# Design review: a nanobody against methylmalonyl-CoA epimerase

The target is methylmalonyl-CoA epimerase from a Chloroflexota bacterium, possibly one domain of it. The binder is a nanobody of 115 residues. Both chains are numbered sequentially, so positions do not follow an antibody numbering scheme.

Structures and outcomes alike come from a structure prediction model; none is measured, and real binding may differ.

Target sequence: MGIEGLLKVGIAVKDLEEAKRLFGQVFGLASEGEDTYEPLSMRYSLSSLGNMLLELIQPTGPEGPIARFIKNHGEGLQHICFTVSDIEEVMKQLKQQGIEFVPESPFELDAAFGRAKFAFARPRAFNGVIVEFVEVVRPAA

Starting binder sequence: QVQLVESGGALVQPGGSLRLSCAASGFSVSEYNIRWYRQAPGKEREWVAGMISLINARSYEDSVKGRFTISRDDARNTVYLQMNSLKPEDTAVYYCNVKLNVQYWGQGTQVTVSS

Co-folded model of the target and the binder:
């Protein structure tokens, strides 16, 4: 199993600027990178905490996974993300254990932290927790 | 005891280069996300660059991308900020920072870019 660490925890929020202010005031967590990812209709902010990242995520419209999460569950912890050394092998091993992924193959894109492959397991397999896996192909230089 | 000590700030001409150092003690620079911030006179402290230790990635504020490079020397327990093509608006006190149980800051090092 090539799990290397816990990279980030994602929190779905209705108002990103208000959440940034709250986390900044309460915990001293300043925004250290923001971007909009239009294909998934989300806008996010990243903050460092120890060796991991806190991700605050606001929907940018009524569609998409963050909007659906808030509609169904309200604001809150939306996902956790593990780094892996070989995402295809991890997915193969987890599929053999009956764990489903959507989509069924990893997808590759440029993230704020570098070029990476991503996979999302259906939360049913993990007690309702959305689990993301990331293989970093080329870390941001 | 966690401690961060910046050095390398100087007066340079526009277009010049500087390398800042952040010597860390009390923790390993390879295990935690260390960042550089800067504060110009009369302005709030702003994030400049950071290390994401777990995946060995680097991130930069838009105005410094392509000019600044963050790096790390694990044997010396030191993080660097290489600053090239310096501009007057880069004038600031530069700080390194890590957030563990609390947020730790160095004393800062002054960078002045002026003719």
């Amino acid at each position: 199993m090539g799990i290397e660490g816990l990279l980030k925890v994602g929190i779905a929020v209705k108002d990103l600027e208000e959440a940034k202010r709250l986390f900044g005031q309460v915990f001293g967590l300043a925004s250290e990178g923001e971007d909009t990812y239009e294909p998934l209709s989300m806008r996010y902010s990243l903050s460092s905490l120890g060796n991991m990242l806190l991700e605050l995520i606001q929907p940018t419209g009524p569609e998409g996974p963050i909007a659906r999460f808030i509609k169904n569950h309200g604001e809150g912890l939306q996902h956790i993300c593990f780094t892996v050394s070989d995402i295809e092998e991890v997915m193969k091993q987890l599929k053999q254990q009956g764990i489903e992924f959507v989509p069924e193959s990893p997808f590759e894109l440029d993230a704020a932290f570098g070029r990476a492959k991503f996979a999302f397991a259906r939360p049913r397999a993990f007690n309702g927790v959305i689990v993301e896996f990331v293989e970093v192909v080329r870390p941001a230089a | 005891q966690v401690q961060l000590v910046e050095s390398g700030g100087a007066l340079v001409q526009p277009g010049g280069s500087l390398r800042l150092s952040c010597a860390a003690s009390g923790f390993s620079v390879s295990e935690y996300n260390i960042r550089w911030y800067r504060q110009a006179p009369g302005k709030e402290r702003e994030w400049v660059a950071g290390m994401i230790s777990l995946i060995n990635a680097r991130s930069y504020e838009d105005s410094v991308k392509g000019r600044f490079t963050i790096s790390r020397d694990d044997a010396r327990n030191t993080v660097y900020l290489q600053m090239n093509s310096l501009k007057p608006e880069d004038t600031a006190v530069y700080y390194c920072n890590v957030k563990l149980n609390v947020q730790y800051w160095g004393q800062g090092t002054q960078v002045t870019v002026s003719s």

## The site and the starting design

The target offers a mostly greasy surface with a few polar points. L7, F113 and V136 form one hydrophobic patch, and L29 and L49 form another. Between them lie the acid E32, the polar S48 and N51, and G50, whose backbone is open to hydrogen bonding.

In the starting binder, CDR2 residues L54 and I55 cover the first patch and K99 of CDR3 lies over the second. R35 pairs with E32, N33 hydrogen-bonds S48, and Y32 rests on G50. R58 and Y60 reach the target's tail at A140 and A141.

Each trial below is compared with the working design, the best found up to that point.

## Trial 1: R35N/I55T

R35, in CDR1, forms a salt bridge with target E32 and also touches S48. I55, in CDR2, sits against L7, F113 and V136. The edits put asparagine and threonine there.

Scored against the working design, the R35N/I55T variant is predicted to bind far worse, so neither edit is kept. The model finds no dependable placement for this variant, so its contacts cannot be read. A likely reason is that asparagine has no charge to offer E32, while threonine brings a hydroxyl to a greasy patch; the two effects cannot be separated.

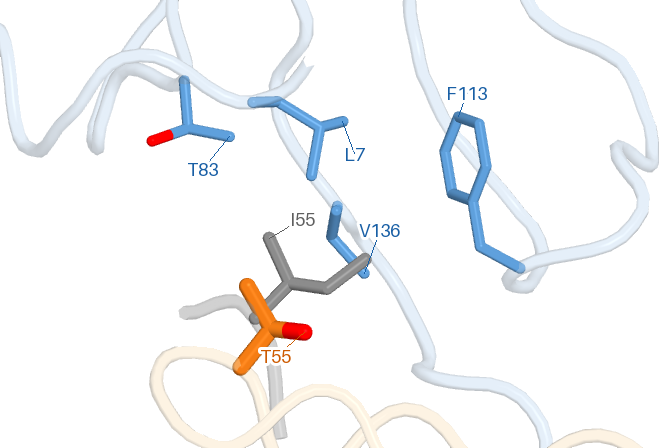
Close-up of I55T laid onto the earlier design's pose, with the old side chain in gray, the new one in orange and target residues L7, T83, F113 and V136 in blue. Only one of the repeated predictions is pictured each time, with dashes for its possible hydrogen bonds; a bond that most other predictions lack is treated as absent in the text.

## Trial 2: Y32F

Y32, in CDR1, lies against target G50. The edit removes its hydroxyl and keeps the ring.

For variant Y32F, the predicted affinity shows a gain, and F32 enters the working design. The ring still rests on G50. The hydroxyl had no recorded partner on the target, so losing it probably spares the cost of burying a polar group.

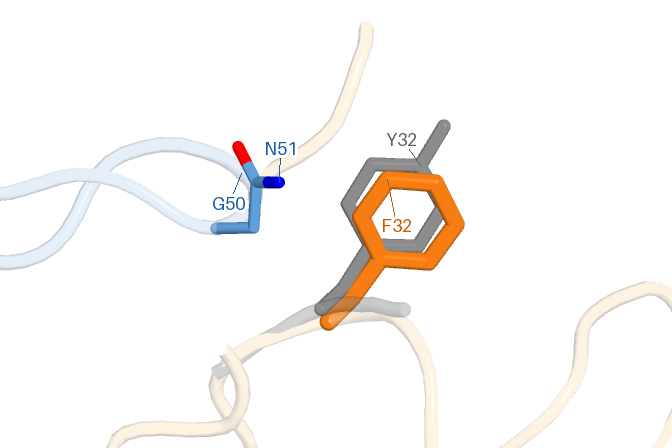
Close-up of Y32F beside target residues G50 and N51.

## Trial 3: S53T/K99M

S53, in CDR2, comes only near target N51. K99, in CDR3, lies over L29 and L49, and its backbone hydrogen-bonds the backbone of G50. The edits are threonine at 53 and methionine at 99.

The verdict on S53T/K99M is stabilizing for binding, as predicted, and both edits are carried forward. M99 keeps every contact K99 had, and T53 is still only near N51. I55 now also reaches T83, and Q103 touches G28, although N33 and Y37 each lose a hydrogen bond. An uncharged side chain probably suits the two leucines better than lysine, but the trial does not separate the edits.

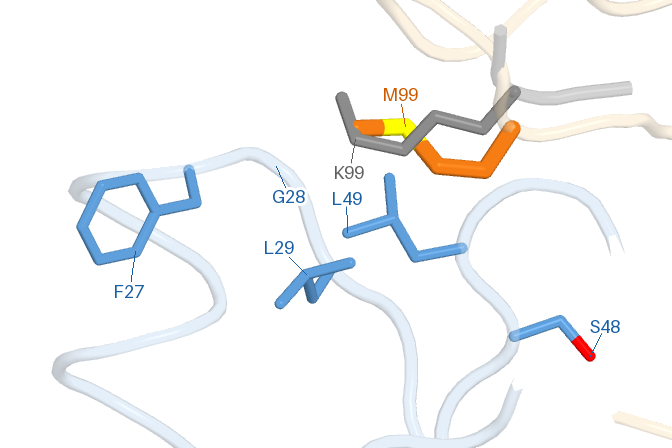
Close-up of K99M beside target residues F27, G28, L29, S48 and L49.

## Trial 4: E31M/L54I

E31, in CDR1, sits near target N51 without a firm contact. L54, in CDR2, packs against G5 and L7. The edits are methionine at 31 and isoleucine at 54.

This mutant is classed as strongly affinity-reducing by the prediction, and the working design stands. M31 stays near N51, but I54 keeps G5 and loses L7. Isoleucine is as greasy as leucine but branches differently, so shape may matter here. The share owed to E31M is unknown.

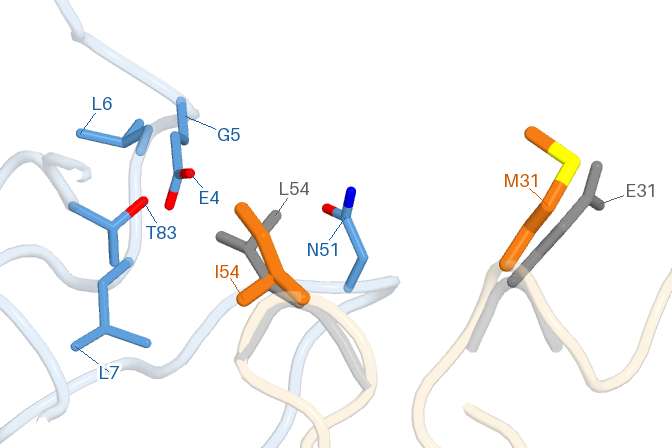
Close-up of L54I and E31M beside target residues E4, G5, L6, L7, N51 and T83.

## Trial 5: E31N/F32H

E31 is again the residue near target N51, and F32 rests on G50. The edits are asparagine at 31 and histidine at 32.

E31N/F32H yields a binder predicted to grip the target far less firmly than the working design, so both edits are dropped. H32 makes only loose contact with G50 and N51, and R35 no longer packs against E32. Histidine is more polar than phenylalanine, which may suit this spot less well, though E31N could contribute.

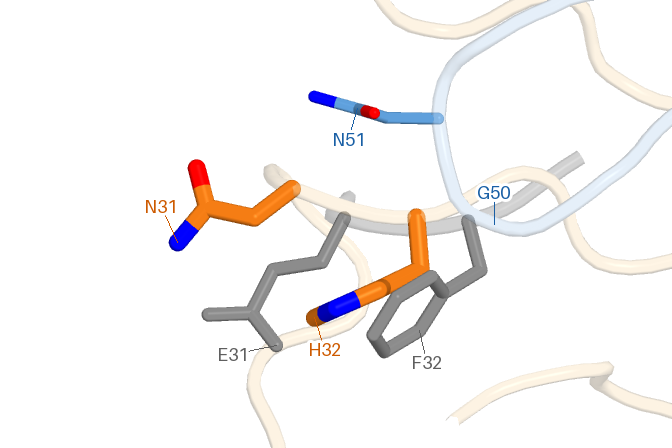
Close-up of F32H and E31N beside target residues G50 and N51.

## Trial 6: N56D/R58Q

N56, in CDR2, lies near target P139 and A140. R58, also in CDR2, packs on A141 and shares a backbone-to-backbone hydrogen bond with A140. The edits are aspartate at 56 and glutamine at 58.

Scored against the working design, the N56D/R58Q variant's binding is predicted to be far worse, and neither edit is adopted. Q58 leaves the tail and hovers near A112 and F113, while D56 moves close to R138. Losing the tail contacts may be costly, since the opposite charges of D56 and R138 bring no visible benefit.

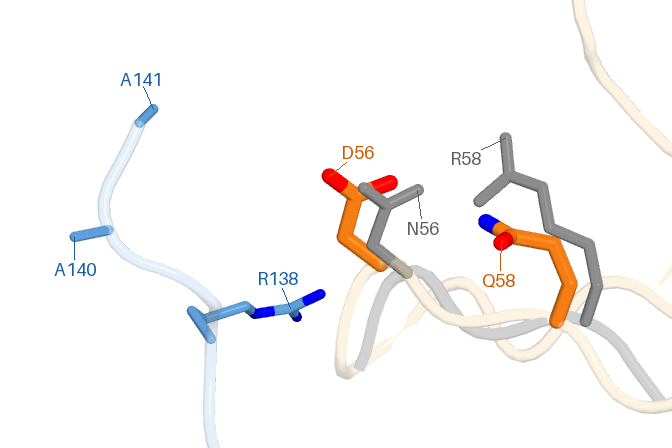
Close-up of R58Q and N56D beside target residues R138, A140 and A141.

## Trial 7: I55L/M99Y

I55 packs against target L7, T83, F113 and V136. M99 covers L29 and L49 and keeps the backbone bond to G50. The edits are leucine at 55 and tyrosine at 99.

For I55L/M99Y, the predicted affinity again shows a gain, and both edits join the working design. Y99 keeps all of M99's contacts, and its side chain adds a hydrogen bond to the backbone of F27. L55 gives up T83 but holds the rest of its patch. Tyrosine plausibly helps by pairing a broad ring with a polar tip, though the edits arrive together.

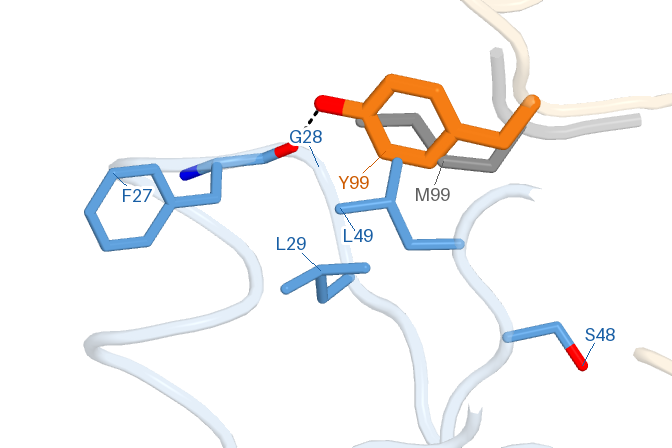
Close-up of M99Y beside target residues F27, G28, L29, S48 and L49.

## Trial 8: I52L/L54R

I52, in CDR2, sits loosely near target L7 and L53. L54 packs against G5, L7 and N51. The edits are leucine at 52 and arginine at 54.

The verdict on I52L/L54R is destabilizing for binding, again as a prediction, and the working design is unchanged. R54 still touches G5 and L7 and trades N51 for T83. Contact alone therefore does not explain the result; placing a charge in greasy surroundings may.

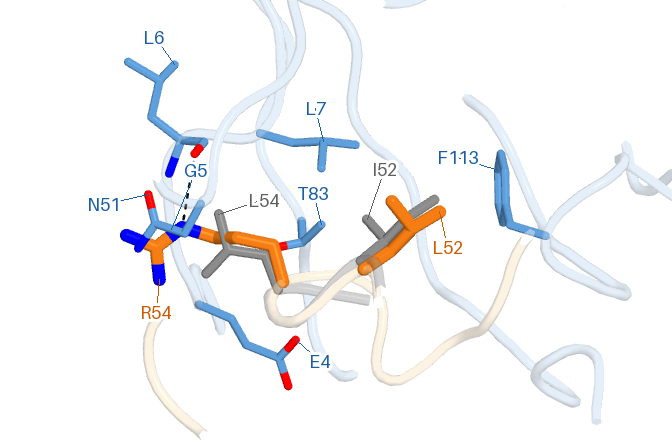
Close-up of L54R and I52L beside target residues E4, G5, L6, L7, N51, T83 and F113.

## Trial 9: R35Q/Q103N

R35 holds its salt bridge with target E32 and packs on S48. The side chain of Q103, in CDR3, hydrogen-bonds the backbone of G28. The edits are glutamine at 35 and asparagine at 103.

This mutant is classed as affinity-reducing by the prediction, and neither edit is kept. N103 preserves the bond to G28. Q35 still packs on E32 and gains a hydrogen bond to S48, but it carries no charge, so the lost salt bridge is the likelier cause.

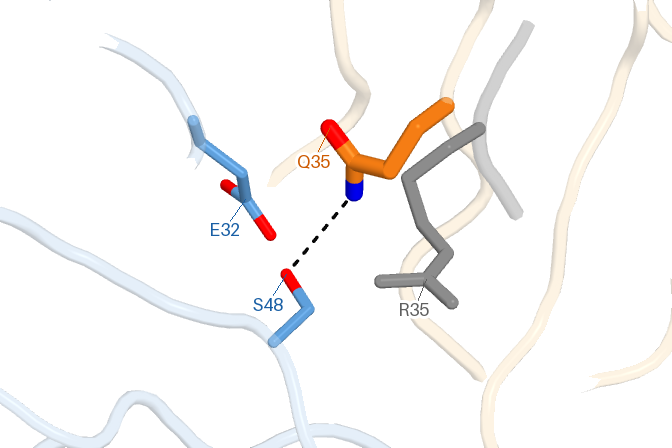
Close-up of R35Q beside target residues E32 and S48.

## Trial 10: T53S/L55I

T53 is near target N51, and L55 packs on L7, F113 and V136. The edits restore serine at 53 and isoleucine at 55.

T53S/L55I yields a binder predicted to grip the target about as firmly as the working design, which stays as it was. I55 recovers T83 and keeps the other three contacts. Leucine and isoleucine are similar in size and greasiness, so this patch probably accepts either.

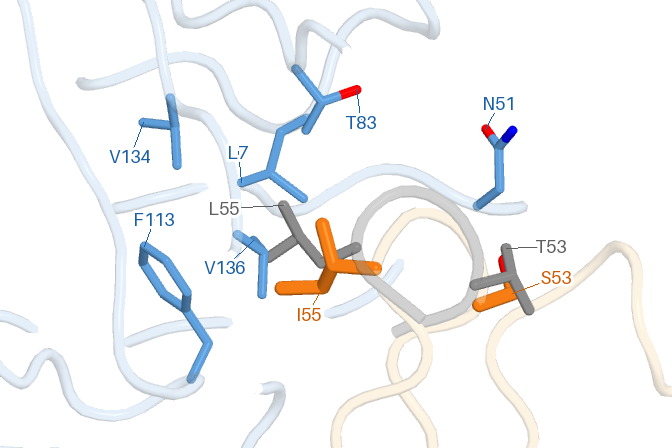
Close-up of L55I and T53S beside target residues L7, N51, T83, F113, V134 and V136.

## Trial 11: L54R/Y99K

L54 packs against target G5, L7 and N51. Y99 covers L29 and L49, with its side chain bonded to the backbone of F27. The edits are arginine at 54 and lysine at 99.

Scored against the working design, the L54R/Y99K variant is predicted to bind far worse, so both edits are dropped. K99 retains all of Y99's listed contacts, and R54 even gains a hydrogen bond to the backbone of L6. The contacts do not explain the loss; two added charges beside leucines might.

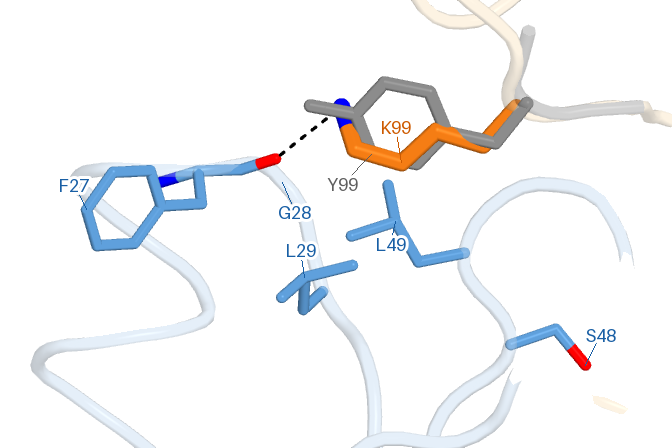
Close-up of Y99K beside target residues F27, G28, L29, S48 and L49.

## Trial 12: N33Q/L55G

N33, in CDR1, hydrogen-bonds target S48, packs on N51 and shares a backbone bond with G50. L55 covers L7, F113 and V136. The edits are glutamine at 33 and glycine at 55.

For N33Q/L55G, the predicted affinity shows a large loss, and the working design stands. The model gives no trustworthy pose, so the new contacts are unknown. Glycine has no side chain to cover the patch, which may be part of the cause; the effect of N33Q cannot be isolated.

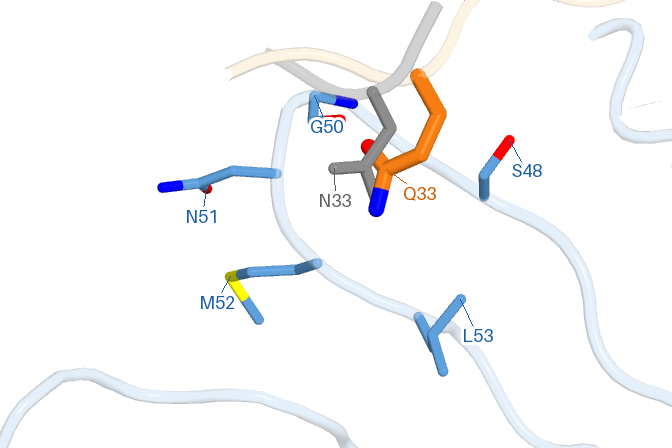
Close-up of N33Q beside target residues S48, G50, N51, M52 and L53.

## Trial 13: F32S/Q103Y

F32 rests on target G50, and Q103 bonds to the backbone of G28. The edits are serine at 32 and tyrosine at 103.

The verdict on F32S/Q103Y is strongly destabilizing for binding, by prediction, and neither edit is adopted. Here too the pose is unreliable, so no contacts can be compared. Serine is small and polar where a ring had been, a plausible but unproven cause.

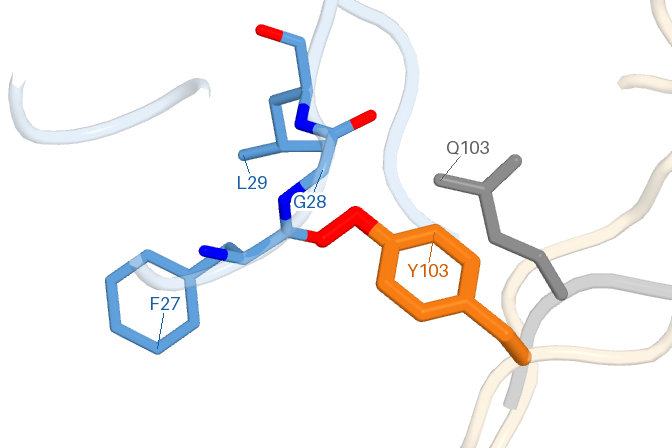
Close-up of Q103Y beside target residues F27, G28 and L29.

## Trial 14: L54A

L54 packs against target G5, L7 and N51. This single edit cuts it back to alanine.

The mutant is classed as affinity-reducing by the prediction, and L54 remains. A54 is left with loose contacts to L7, N51 and T83. With no other edit present, the loss belongs to this position, probably because alanine is too small to fill the space.

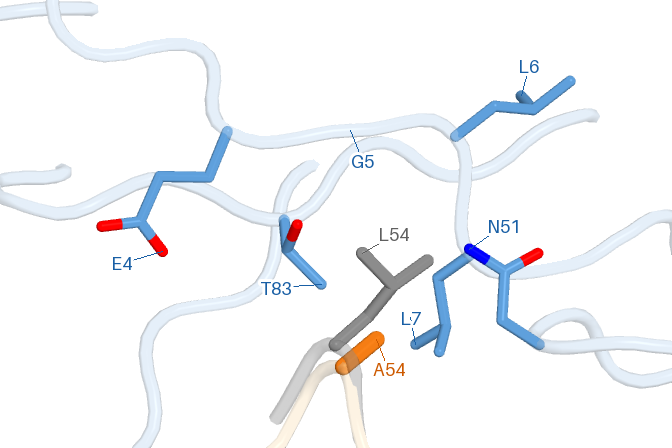
Close-up of L54A beside target residues E4, G5, L6, L7, N51 and T83.

## Trial 15: T53G/Y99M

T53 lies near target N51. Y99 covers L29 and L49 and bonds to the backbone of F27. The edits are glycine at 53 and methionine at 99.

T53G/Y99M yields a binder predicted to grip the target far less firmly than the working design, and both edits are rejected. M99 keeps L49 and the backbone bond to G50 but loses L29 and F27; G53 has no lasting contact. Methionine lacks the hydroxyl that bonded F27, a likely part of the loss, with T53G's share unknown.

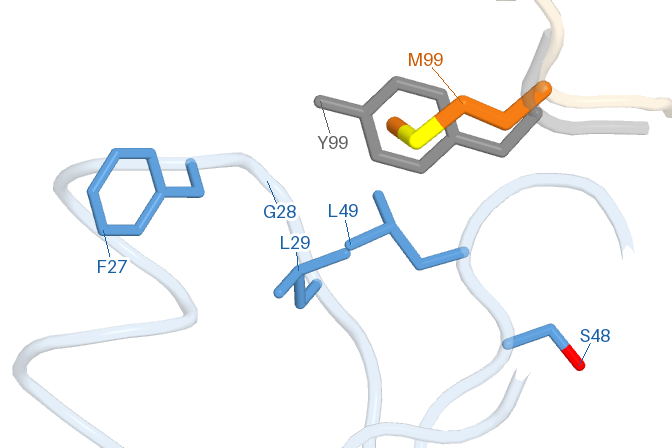
Close-up of Y99M beside target residues F27, G28, L29, S48 and L49.

## Trial 16: F32M/Y99K

F32 rests on target G50, and Y99 again spans L29 and L49. The edits are methionine at 32 and lysine at 99.

Scored against the working design, the F32M/Y99K variant's binding is predicted to be far worse, so nothing changes. M32 still packs on G50, and K99 even forms a salt bridge with E32. The contacts do not account for the result. Both edits remove an aromatic ring, which may matter more than the new charge pair.

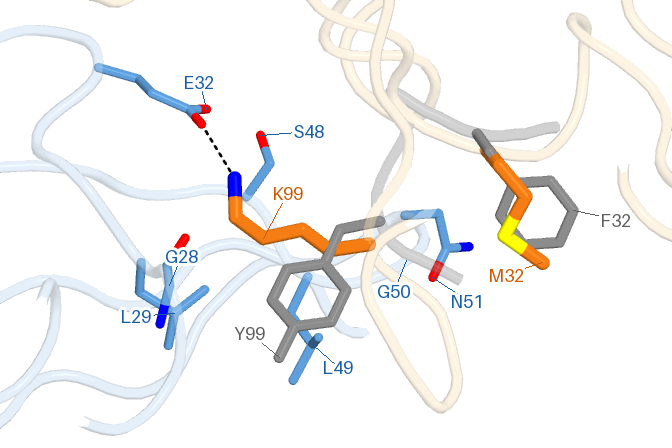
Close-up of Y99K and F32M beside target residues G28, L29, E32, S48, L49, G50 and N51.

## Trial 17: L54S

L54 packs against target G5, L7 and N51. This single edit replaces it with serine.

For variant L54S, the predicted affinity shows a large loss, and L54 stays. S54 only grazes L7, N51 and T83, while Y60 gains a hydrogen bond to the backbone of A141. Serine is both small and polar, so it probably cannot replace leucine's greasy contact.

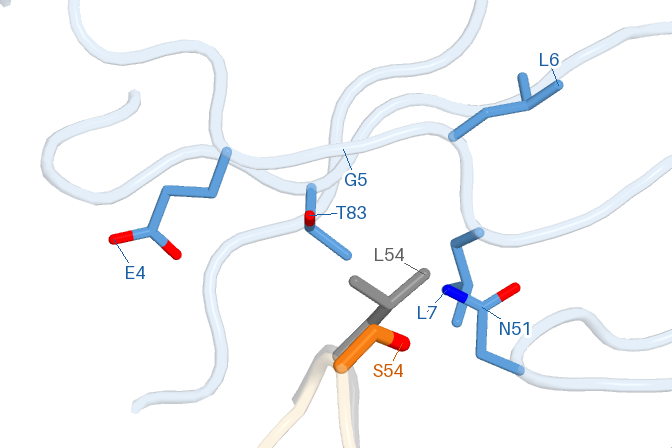
Close-up of L54S beside target residues E4, G5, L6, L7, N51 and T83.

## The final design

The best design is the one reached in trial 7. It differs from the start by Y32F, S53T, I55L and K99Y, and is predicted to bind far better. The model places its interface with confidence.

Final binder sequence: QVQLVESGGALVQPGGSLRLSCAASGFSVSEFNIRWYRQAPGKEREWVAGMITLLNARSYEDSVKGRFTISRDDARNTVYLQMNSLKPEDTAVYYCNVYLNVQYWGQGTQVTVSS

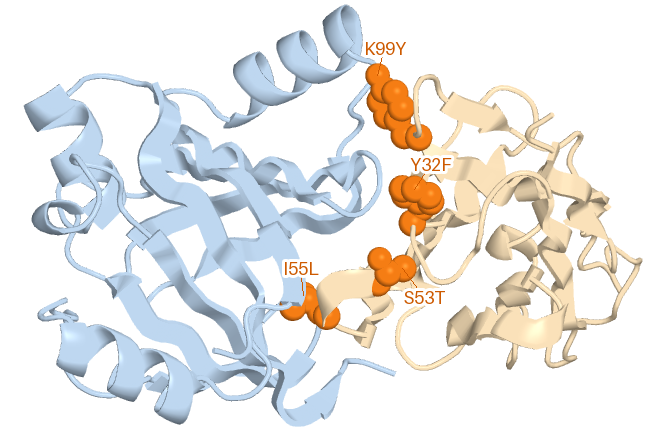
The whole final complex, with the target in pale blue, the binder in pale orange and the side chains that differ from the start as orange spheres.

## What this target wants from a binder

The predictions favor greasy side chains in CDR2. Position 54 has the clearest case: alanine and serine each lose when tried alone, and isoleucine and arginine lose in company, so leucine is the choice to keep. Position 55 seems to accept leucine or isoleucine over L7, F113 and V136. Threonine and glycine there appear only in losing pairs.

They also favor aromatic rings at two places. At 32, phenylalanine beats tyrosine in a clean comparison, while histidine, serine and methionine all appear in losing pairs. At 99, tyrosine looks best, able to cover L29 and L49 and bond to the backbone of F27. Methionine looks intermediate and lysine weakest, though every edit there had a partner.

Among the polar positions, R35 is worth keeping for its charge pairing with E32, and N33 for its bond to S48, though neither was tested alone. The evidence on R58 is also paired: its tail contacts may help, but the backbone bond to A140 is absent from the final design, so that bond seems dispensable.

What to avoid is charge at 54 or 99, small or polar side chains at 54, and the loss of the ring at 32. A new hydrogen bond or salt bridge is not enough by itself: several variants gain one and are still predicted to bind worse.